# Shaping a nanobody against galactitol transporter subunit IIB

The target is subunit IIB of the PTS galactitol transporter, part of a bacterial system that couples sugar uptake to phosphorylation. The site is an exposed strand with the loops and helices around it.

Target sequence: MAKKRVLVACGTSIATATHAANSVQDLAKDAGIEIETAQCKAAEIHGKIQTYSPHVIIAMTPVPDDLGVPTFNGVAFLSGIGLDQLKADILEELKKE

Starting nanobody: QVQLQESGGGLVQAGGSLRLSCAASGYTGIFDLMGWYRQAPGKEREFVAAIDVDGSTGYADSVKGRFTISRDNAKNTVYLQMNSLKPEDTAVYYCAASRGYSLIRLMYWGQGTQVTVSS

This is the structural model for those sequences.
């Protein structure tokens, strides 16, 4: 199975984006899935999609809902609310071909 | 069809308090998640607080201990009590509501209410 690419879109806080990226890496590692992660600012997301070709996007700040890539609201990594469901949904997407 | 309308913003002195409200219309169910975000001039929108249907809450570190989120499911309304306000809290505050917890396309946004905290 090819290595999946996860893009984390951030606002003004690099720390929140890094935390989300690390959380997704841990989630994938626990499931035996190799992934890579990258970060971009939400304003750069269209360009980053073209250069990075992500399989999954984790949004820490609002992004368009029509990006053509499965896009998840990553706020649960900060809030703790709905975190189990977010992890399960991300993992389901990472397991797809 | 789903519309979120914020109210309660305004101008307040540092150390003061404001209470924001956001009423949802055009949806007959109960949202799984409601919350507040804010956007200061020149910044991207950032998470402030969230509350689920069962009343569990989560906050950004910058507002913990000063802000309290609550909801009234019968009115499809979420509130943000903001105490000990600081000039850095100045922003447009947006209400958000979603069906489910993870998919961005199931989220809905209000139009925003301005909060200005003078020093």
């Amino acid at each position: 199975m090819a290595k999946k690419r996860v893009l984390v879109a951030c606002g003004t806080s690099i720390a929140t984006a890094t935390h989300a990226a690390n959380s997704v890496q841990d989630l994938a590692k626990d499931a035996g899935i190799e992934i890579e992660t990258a970060q971009c600012k939400a304003a750069e997301i269209h360009g980053k999609i073209q250069t990075y070709s992500p399989h999954v996007i984790i949004a820490m700040t609002p992004v368009p809902d029509d990006l053509g890539v499965p896009t998840f609201n990553g706020v649960a990594f900060l809030s703790g609310i709905g975190l189990d469901q977010l992890k399960a949904d991300i993992l389901e997407e990472l397991k797809k071909e | 069809q789903v519309q979120l309308q914020e109210s309660g913003g305004g101008l307040v002195q540092a150390g003061g308090s404001l209470r924001l409200s956001c009423a949802a219309s055009g949806y007959t169910g109960i949202f799984d998640l409601m919350g507040w975000y804010r956007q200061a001039p020149g910044k991207e929108r950032e998470f402030v607080a969230a509350i689920d249907v069962d009343g569990s809450t989560g906050y950004a570190d910058s507002v913990k201990g000063r802000f309290t989120i609550s909801r009234d499911n019968a009115k499809n309304t979420v509130y943000l009590q903001m105490n000990s306000l600081k000039p850095e809290d100045t922003a447009v505050y947006y209400c958000a509501a979603s069906r489910g917890y993870s998919l961005i396309r199931l989220m809905y946004w209000g139009q925003g209410t301005q909060v200005t905290v003078s020093s």

Numbering is sequential along each chain and follows no antibody scheme. All structures and outcomes here are computed, so every effect on binding is a prediction, not a measurement. Each candidate is compared with the parent, the best design up to that point.

## CDR3 along the target strand, and the edge of CDR2

What does L103H do in the binder's CDR3?

The candidate is predicted to bind more tightly and becomes the parent. Histidine rests against target Phe72 just as leucine does. A flat ring may suit that aromatic neighbor, though the contacts alone do not explain the gain.

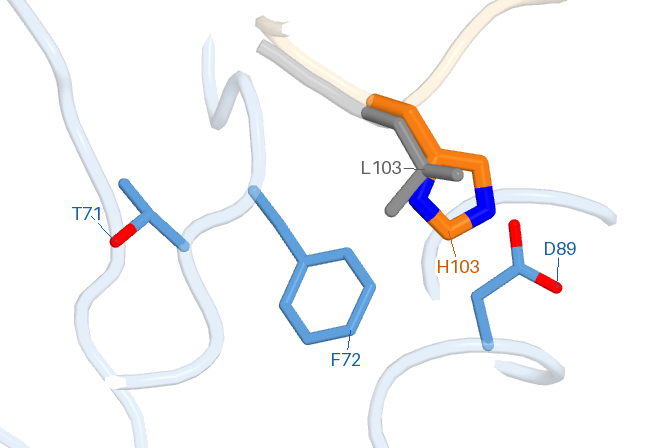
L103H beside target Thr71, Phe72 and Asp89, with the old side chain gray, the new one orange and target residues blue. These views use one predicted model apiece and draw its polar contacts as dashes; the text follows the consensus of the predictions, so the two can differ.

How does L106D, further along CDR3, fare?

Predicted binding is essentially unchanged, so the parent stays. Neither side chain keeps in contact with the target, which probably explains why a charge is tolerated. Small shifts elsewhere, including a new backbone hydrogen bond between binder Ile104 and target Thr71, bring no net benefit.

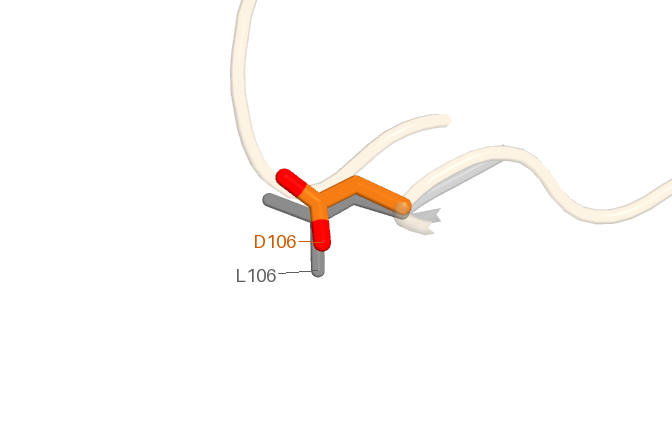
L106D, with no target residue near enough to draw.

What happens when S56L in CDR2 accompanies S102W in CDR3?

Predicted binding is greatly reduced, and both changes are dropped. The candidate has no reliable placement on the target. In the parent, Ser56 only grazes target Ile81, whereas Ser102 sits against target Leu86 and hydrogen-bonds to Asp89. Tryptophan may crowd that spot, but the two effects cannot be separated.

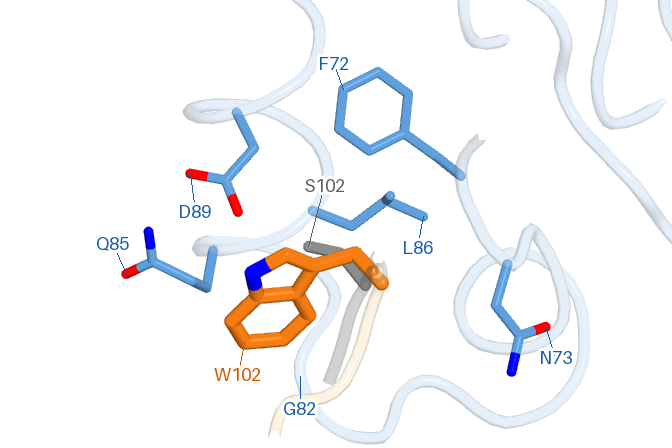
S102W among target Phe72, Asn73, Leu86 and Asp89.

Does M107Y in CDR3 make a difference?

Predicted binding stays about level, and methionine remains. Either side chain lies against target Asn73. Binder Tyr37 gains a hydrogen bond to that same residue, without evident advantage.

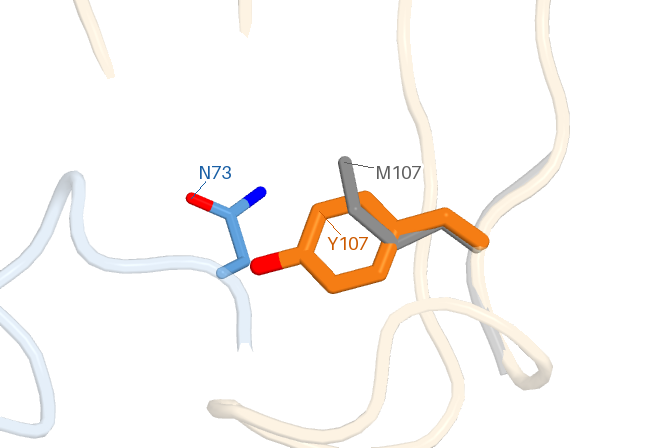
M107Y next to target Asn73.

What follows from S102G?

This candidate is predicted to bind far more weakly and is set aside. Glycine preserves the backbone hydrogen bond with target Asn73 but loses serine's contact with Leu86 and its hydrogen bond to Asp89. The small hydroxyl side chain seems to tie CDR3 to the target helix, and glycine may also loosen the loop.

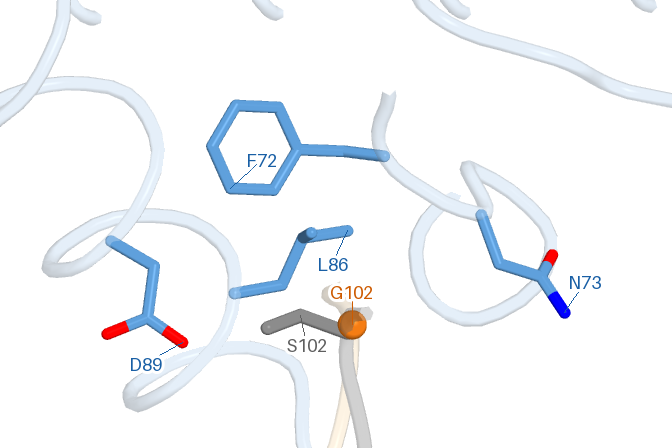
S102G with target Phe72, Asn73, Leu86 and Asp89.

What about T57I in CDR2?

Predicted binding is much the same, and the parent is retained. Both threonine and isoleucine merely brush target Ser79 and Ile81, so the added hydrophobic surface probably has little to cover.

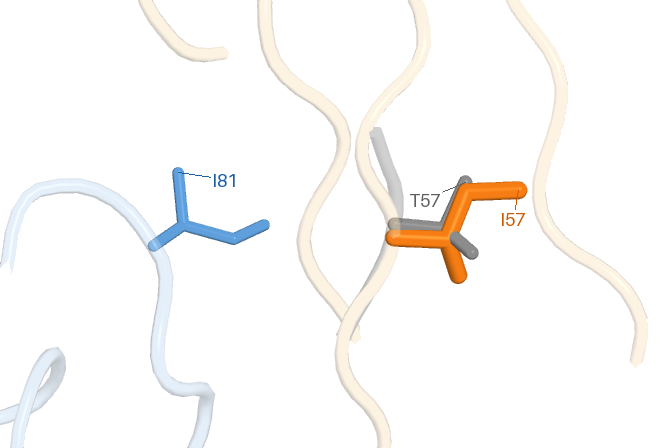
T57I near target Ile81.

How does CDR3 respond to I104Y?

Predicted binding is improved, and the change carries forward. Like isoleucine, tyrosine covers target Thr71, Phe72 and Asn73. It leaves Asp65, reaches Ala59 and Val63, and hydrogen-bonds to the Val63 backbone, while its own backbone pairs with Thr71. Binder Glu44 also gains a bond to the backbone of target Gly11. A ring with a polar tip appears well suited to spanning the strand and the adjacent loop.

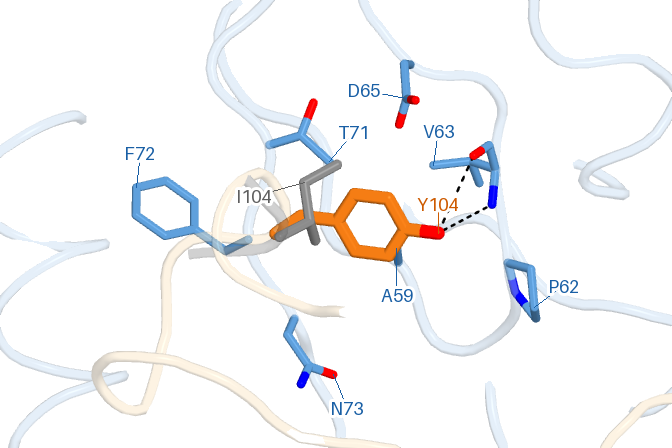
I104Y among target Ala59, Val63, Asp65, Thr71 and Asn73.

## Around the target's Ile81 loop

What is the effect of G58L in CDR2?

Predicted binding falls sharply, so glycine stays. The parent's Gly58 lies at the fringe of target Ser79 and Ile81, and with leucine no dependable complex emerges. There may be too little room for a large side chain.

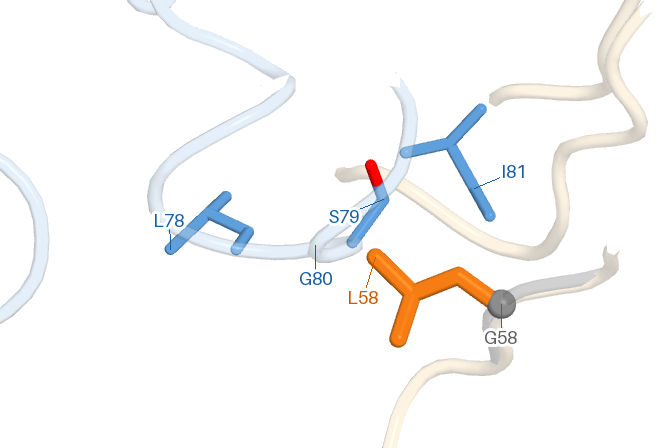
G58L laid onto the parent's pose, near target Leu78, Ser79, Gly80 and Ile81.

And G58K together with Y101H in CDR3?

The pair is predicted to bind much more weakly and is discarded. Its position on the target is uncertain. Lysine could crowd the space by binder Gly58, while histidine could weaken the hold of binder Tyr101 on target Ile81, Gly82 and Gln85. Either or both may be responsible.

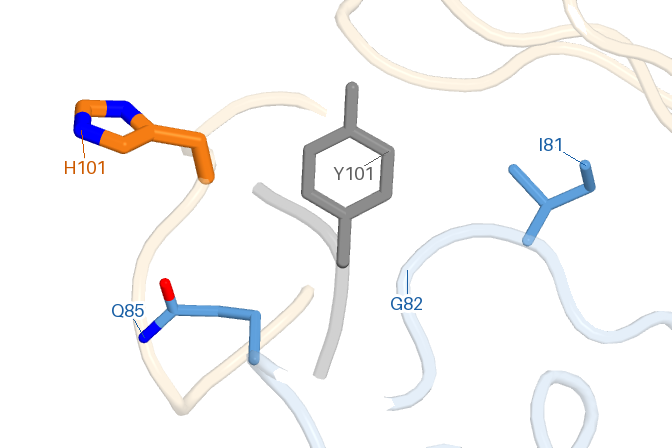
Y101H laid onto the parent's pose, beside target Ile81, Gly82 and Gln85.

## CDR3 between the target's loops and helix

What comes of combining H103Y and Y104Q?

Tighter binding is predicted, making this the new parent. Binder Tyr103 keeps the contact with target Phe72 and extends to Asp89. Binder Gln104 covers less of the strand than tyrosine, but retains the hydrogen bonds with target Val63 and Thr71 and adds one to Asp65. The larger ring and the polar amide could each help, and neither can be credited alone.

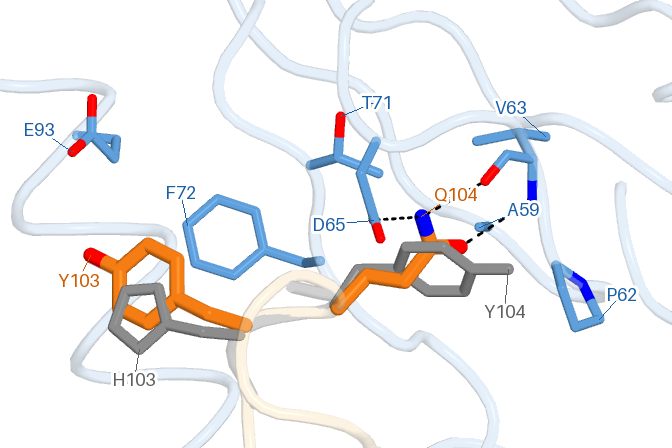
H103Y and Y104Q with target Val63, Asp65, Thr71 and Phe72.

How does S102H compare?

Predicted binding is strongly reduced, and serine is kept. Histidine maintains the hydrogen bonds with target Asn73 and Asp89 and even reaches Gln85, so its own contacts do not explain the loss. However, binder Gln104 loses its backbone pairing with target Thr71, suggesting that the extra bulk displaces CDR3.

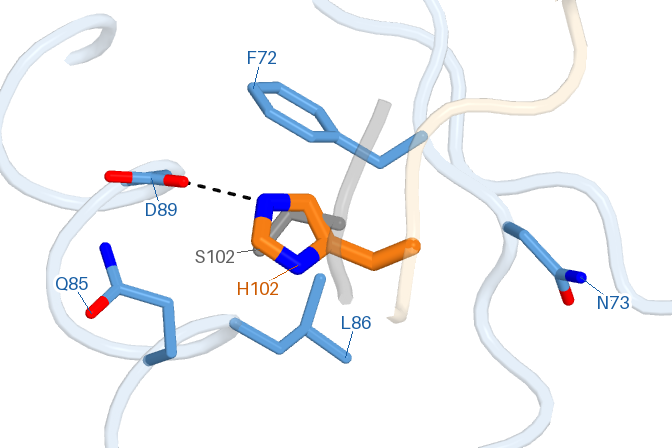
S102H among target Asn73, Gln85, Leu86 and Asp89.

What do Y101N and M107V do together?

They are predicted to weaken binding greatly, and neither is adopted. No trustworthy bound arrangement is found. Asparagine lacks the broad ring that binder Tyr101 lays over target Ile81 and Gly82, and valine may fall short of target Asn73. Both explanations remain tentative.

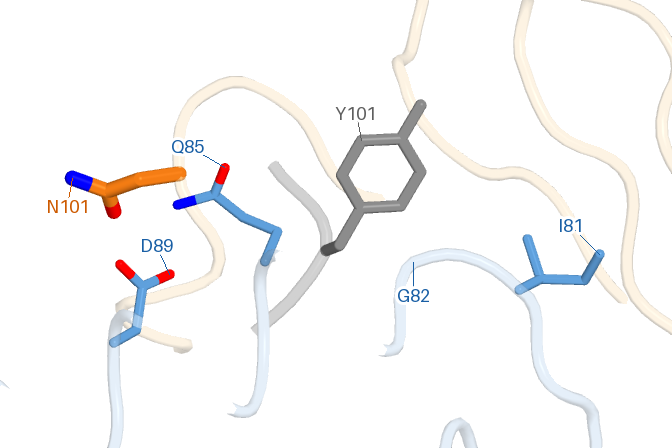
Y101N laid onto the parent's pose, near target Ile81, Gly82 and Gln85.

Where does Y103W with Q104I lead?

It leads to far weaker predicted binding, so the parent stands. Binder Trp103 still meets target Phe72 but trades Asp89 for Pro70 and Glu93. Binder Ile104 lies along the strand, yet cannot make glutamine's side-chain hydrogen bonds to target Val63 and Asp65. Their loss may matter, as may the bulkier ring.

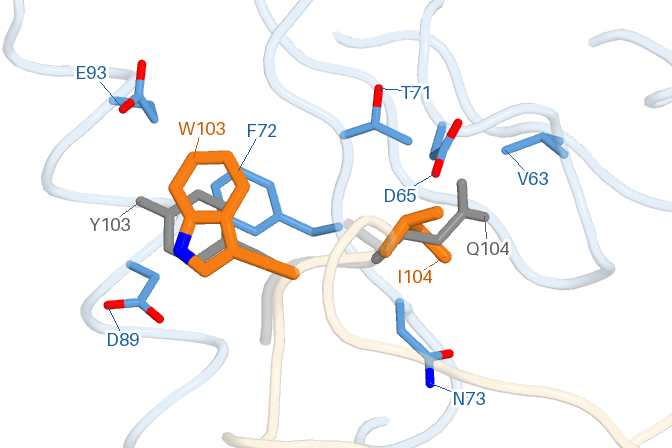
Y103W and Q104I with target Val63, Asp65, Phe72, Asp89 and Glu93.

What does Q104W do on its own?

The candidate is predicted to bind more tightly and takes over as parent. Tryptophan gives up the bonds with target Val63, Asp65 and Thr71, and instead hydrogen-bonds to the backbone of Ala59 and Thr61. It also nestles against Pro62, Asn73 and Val75. The indole probably buries more nonpolar surface while still offering a hydrogen-bond donor. Elsewhere, binder Ala50 meets target Ile81, and binder Tyr37 leaves target Val75.

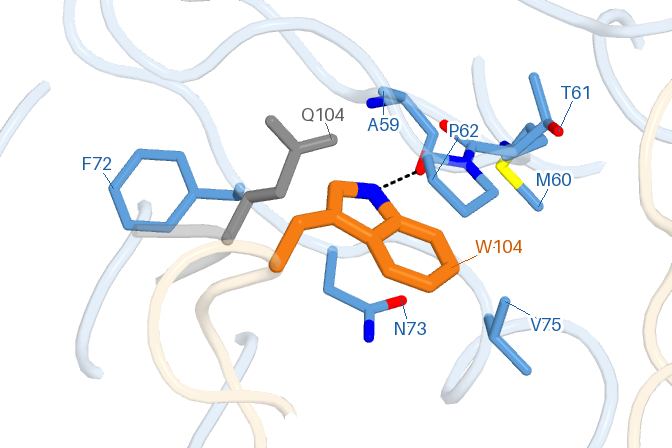
Q104W among target Ala59, Thr61, Pro62, Asn73 and Val75.

What if Y103L is paired with W104R?

Predicted binding drops steeply, and the parent keeps both rings. The candidate cannot be placed with confidence. Leucine removes the aromatic partner of target Phe72, and arginine may fit poorly in tryptophan's partly nonpolar surroundings, but the share of each is unknown.

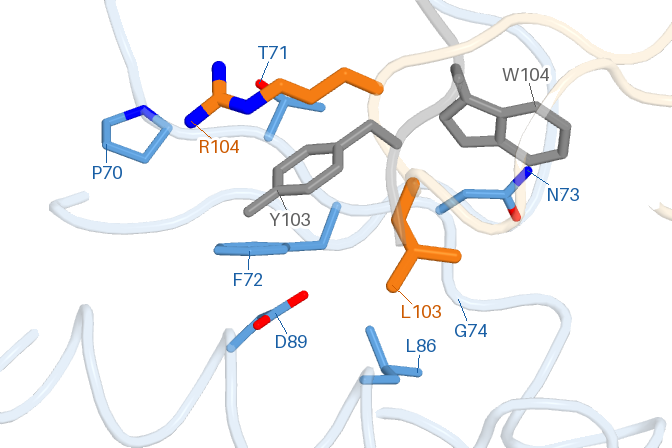
Y103L and W104R near target Pro70, Thr71, Phe72 and Asn73.

## The contacts with target Ile81 and Phe72

How does D52Y in CDR2 turn out?

Much weaker binding is predicted, and the change is rejected. Binder Asp52 sits against target Ile81, whereas the tyrosine candidate finds no convincing fit. The ring may be too large for this position.

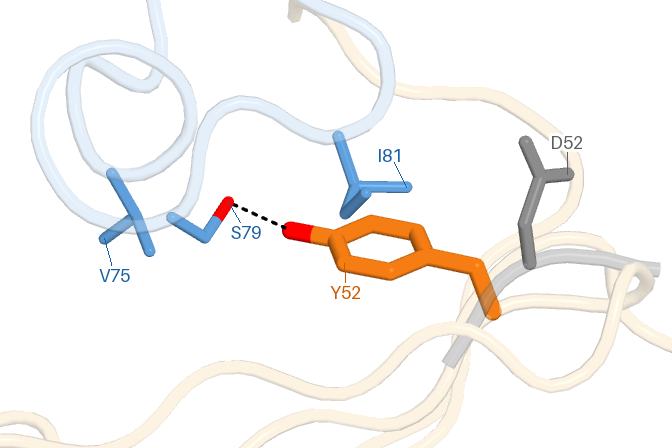
D52Y with target Val75, Ser79 and Ile81.

And D52V at the same position?

Predicted binding is again greatly reduced, so aspartate stays. Valine still touches target Ile81, although binder Ala50 no longer does. Size alone therefore cannot account for both results. Aspartate's charge or its influence on CDR2 shape may matter, but the contacts do not settle this.

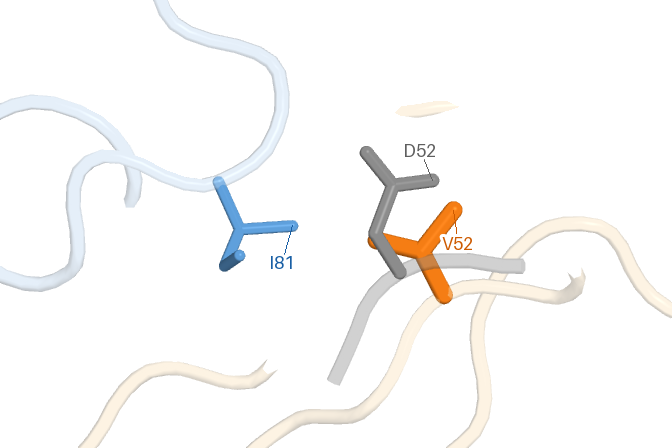
D52V against target Ile81.

What does Y103V do in CDR3?

The candidate is predicted to bind far more weakly and is not kept. Valine loses tyrosine's contact with target Phe72 and only skims Asn73. Binder Trp104 also loses its bond to target Thr61, and binder Ala50 parts from target Ile81. The tyrosine ring thus seems to help seat the rest of the interface.

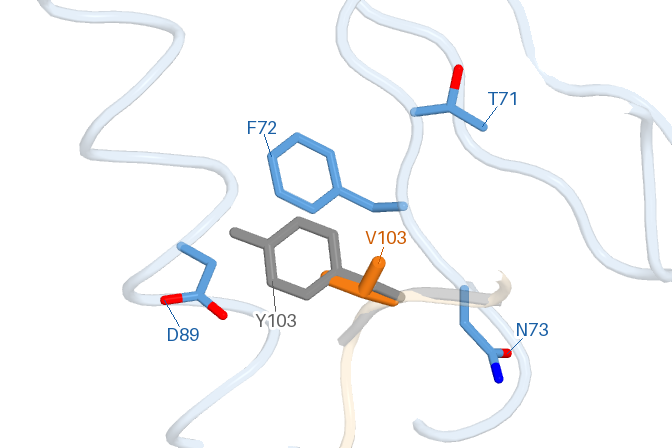
Y103V beside target Thr71, Phe72, Asn73 and Asp89.

## The interface as a whole

The best design is the Q104W candidate. It differs from the starting nanobody by L103Y and I104W and is predicted to bind far more tightly, with a confidently modeled interface.

Final sequence: QVQLQESGGGLVQAGGSLRLSCAASGYTGIFDLMGWYRQAPGKEREFVAAIDVDGSTGYADSVKGRFTISRDNAKNTVYLQMNSLKPEDTAVYYCAASRGYSYWRLMYWGQGTQVTVSS

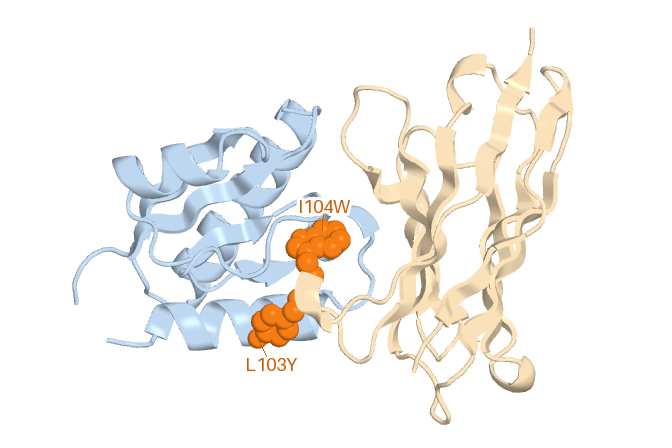
The final complex, with the target pale blue, the binder pale orange and the L103Y and I104W side chains as orange spheres.

The predictions favor an interface carried by binder positions 101 to 104. Tyr101 covers the target's Ile81 loop, though it is never changed alone. Position 102 favors a small hydroxyl side chain that reaches target Asp89, and position 103 a ring such as tyrosine against target Phe72. Position 104 does best with tryptophan, which combines broad packing with hydrogen bonding to the target backbone. In the framework, binder Glu44, Arg45, Phe47 and Trp109 supply the surrounding contacts.

The predictions also favor keeping binder Asp52 and Gly58, and avoiding glycine or bulky residues at 102 and valine at 103. The single changes tried at binder positions 57, 106 and 107 offer no predicted gain.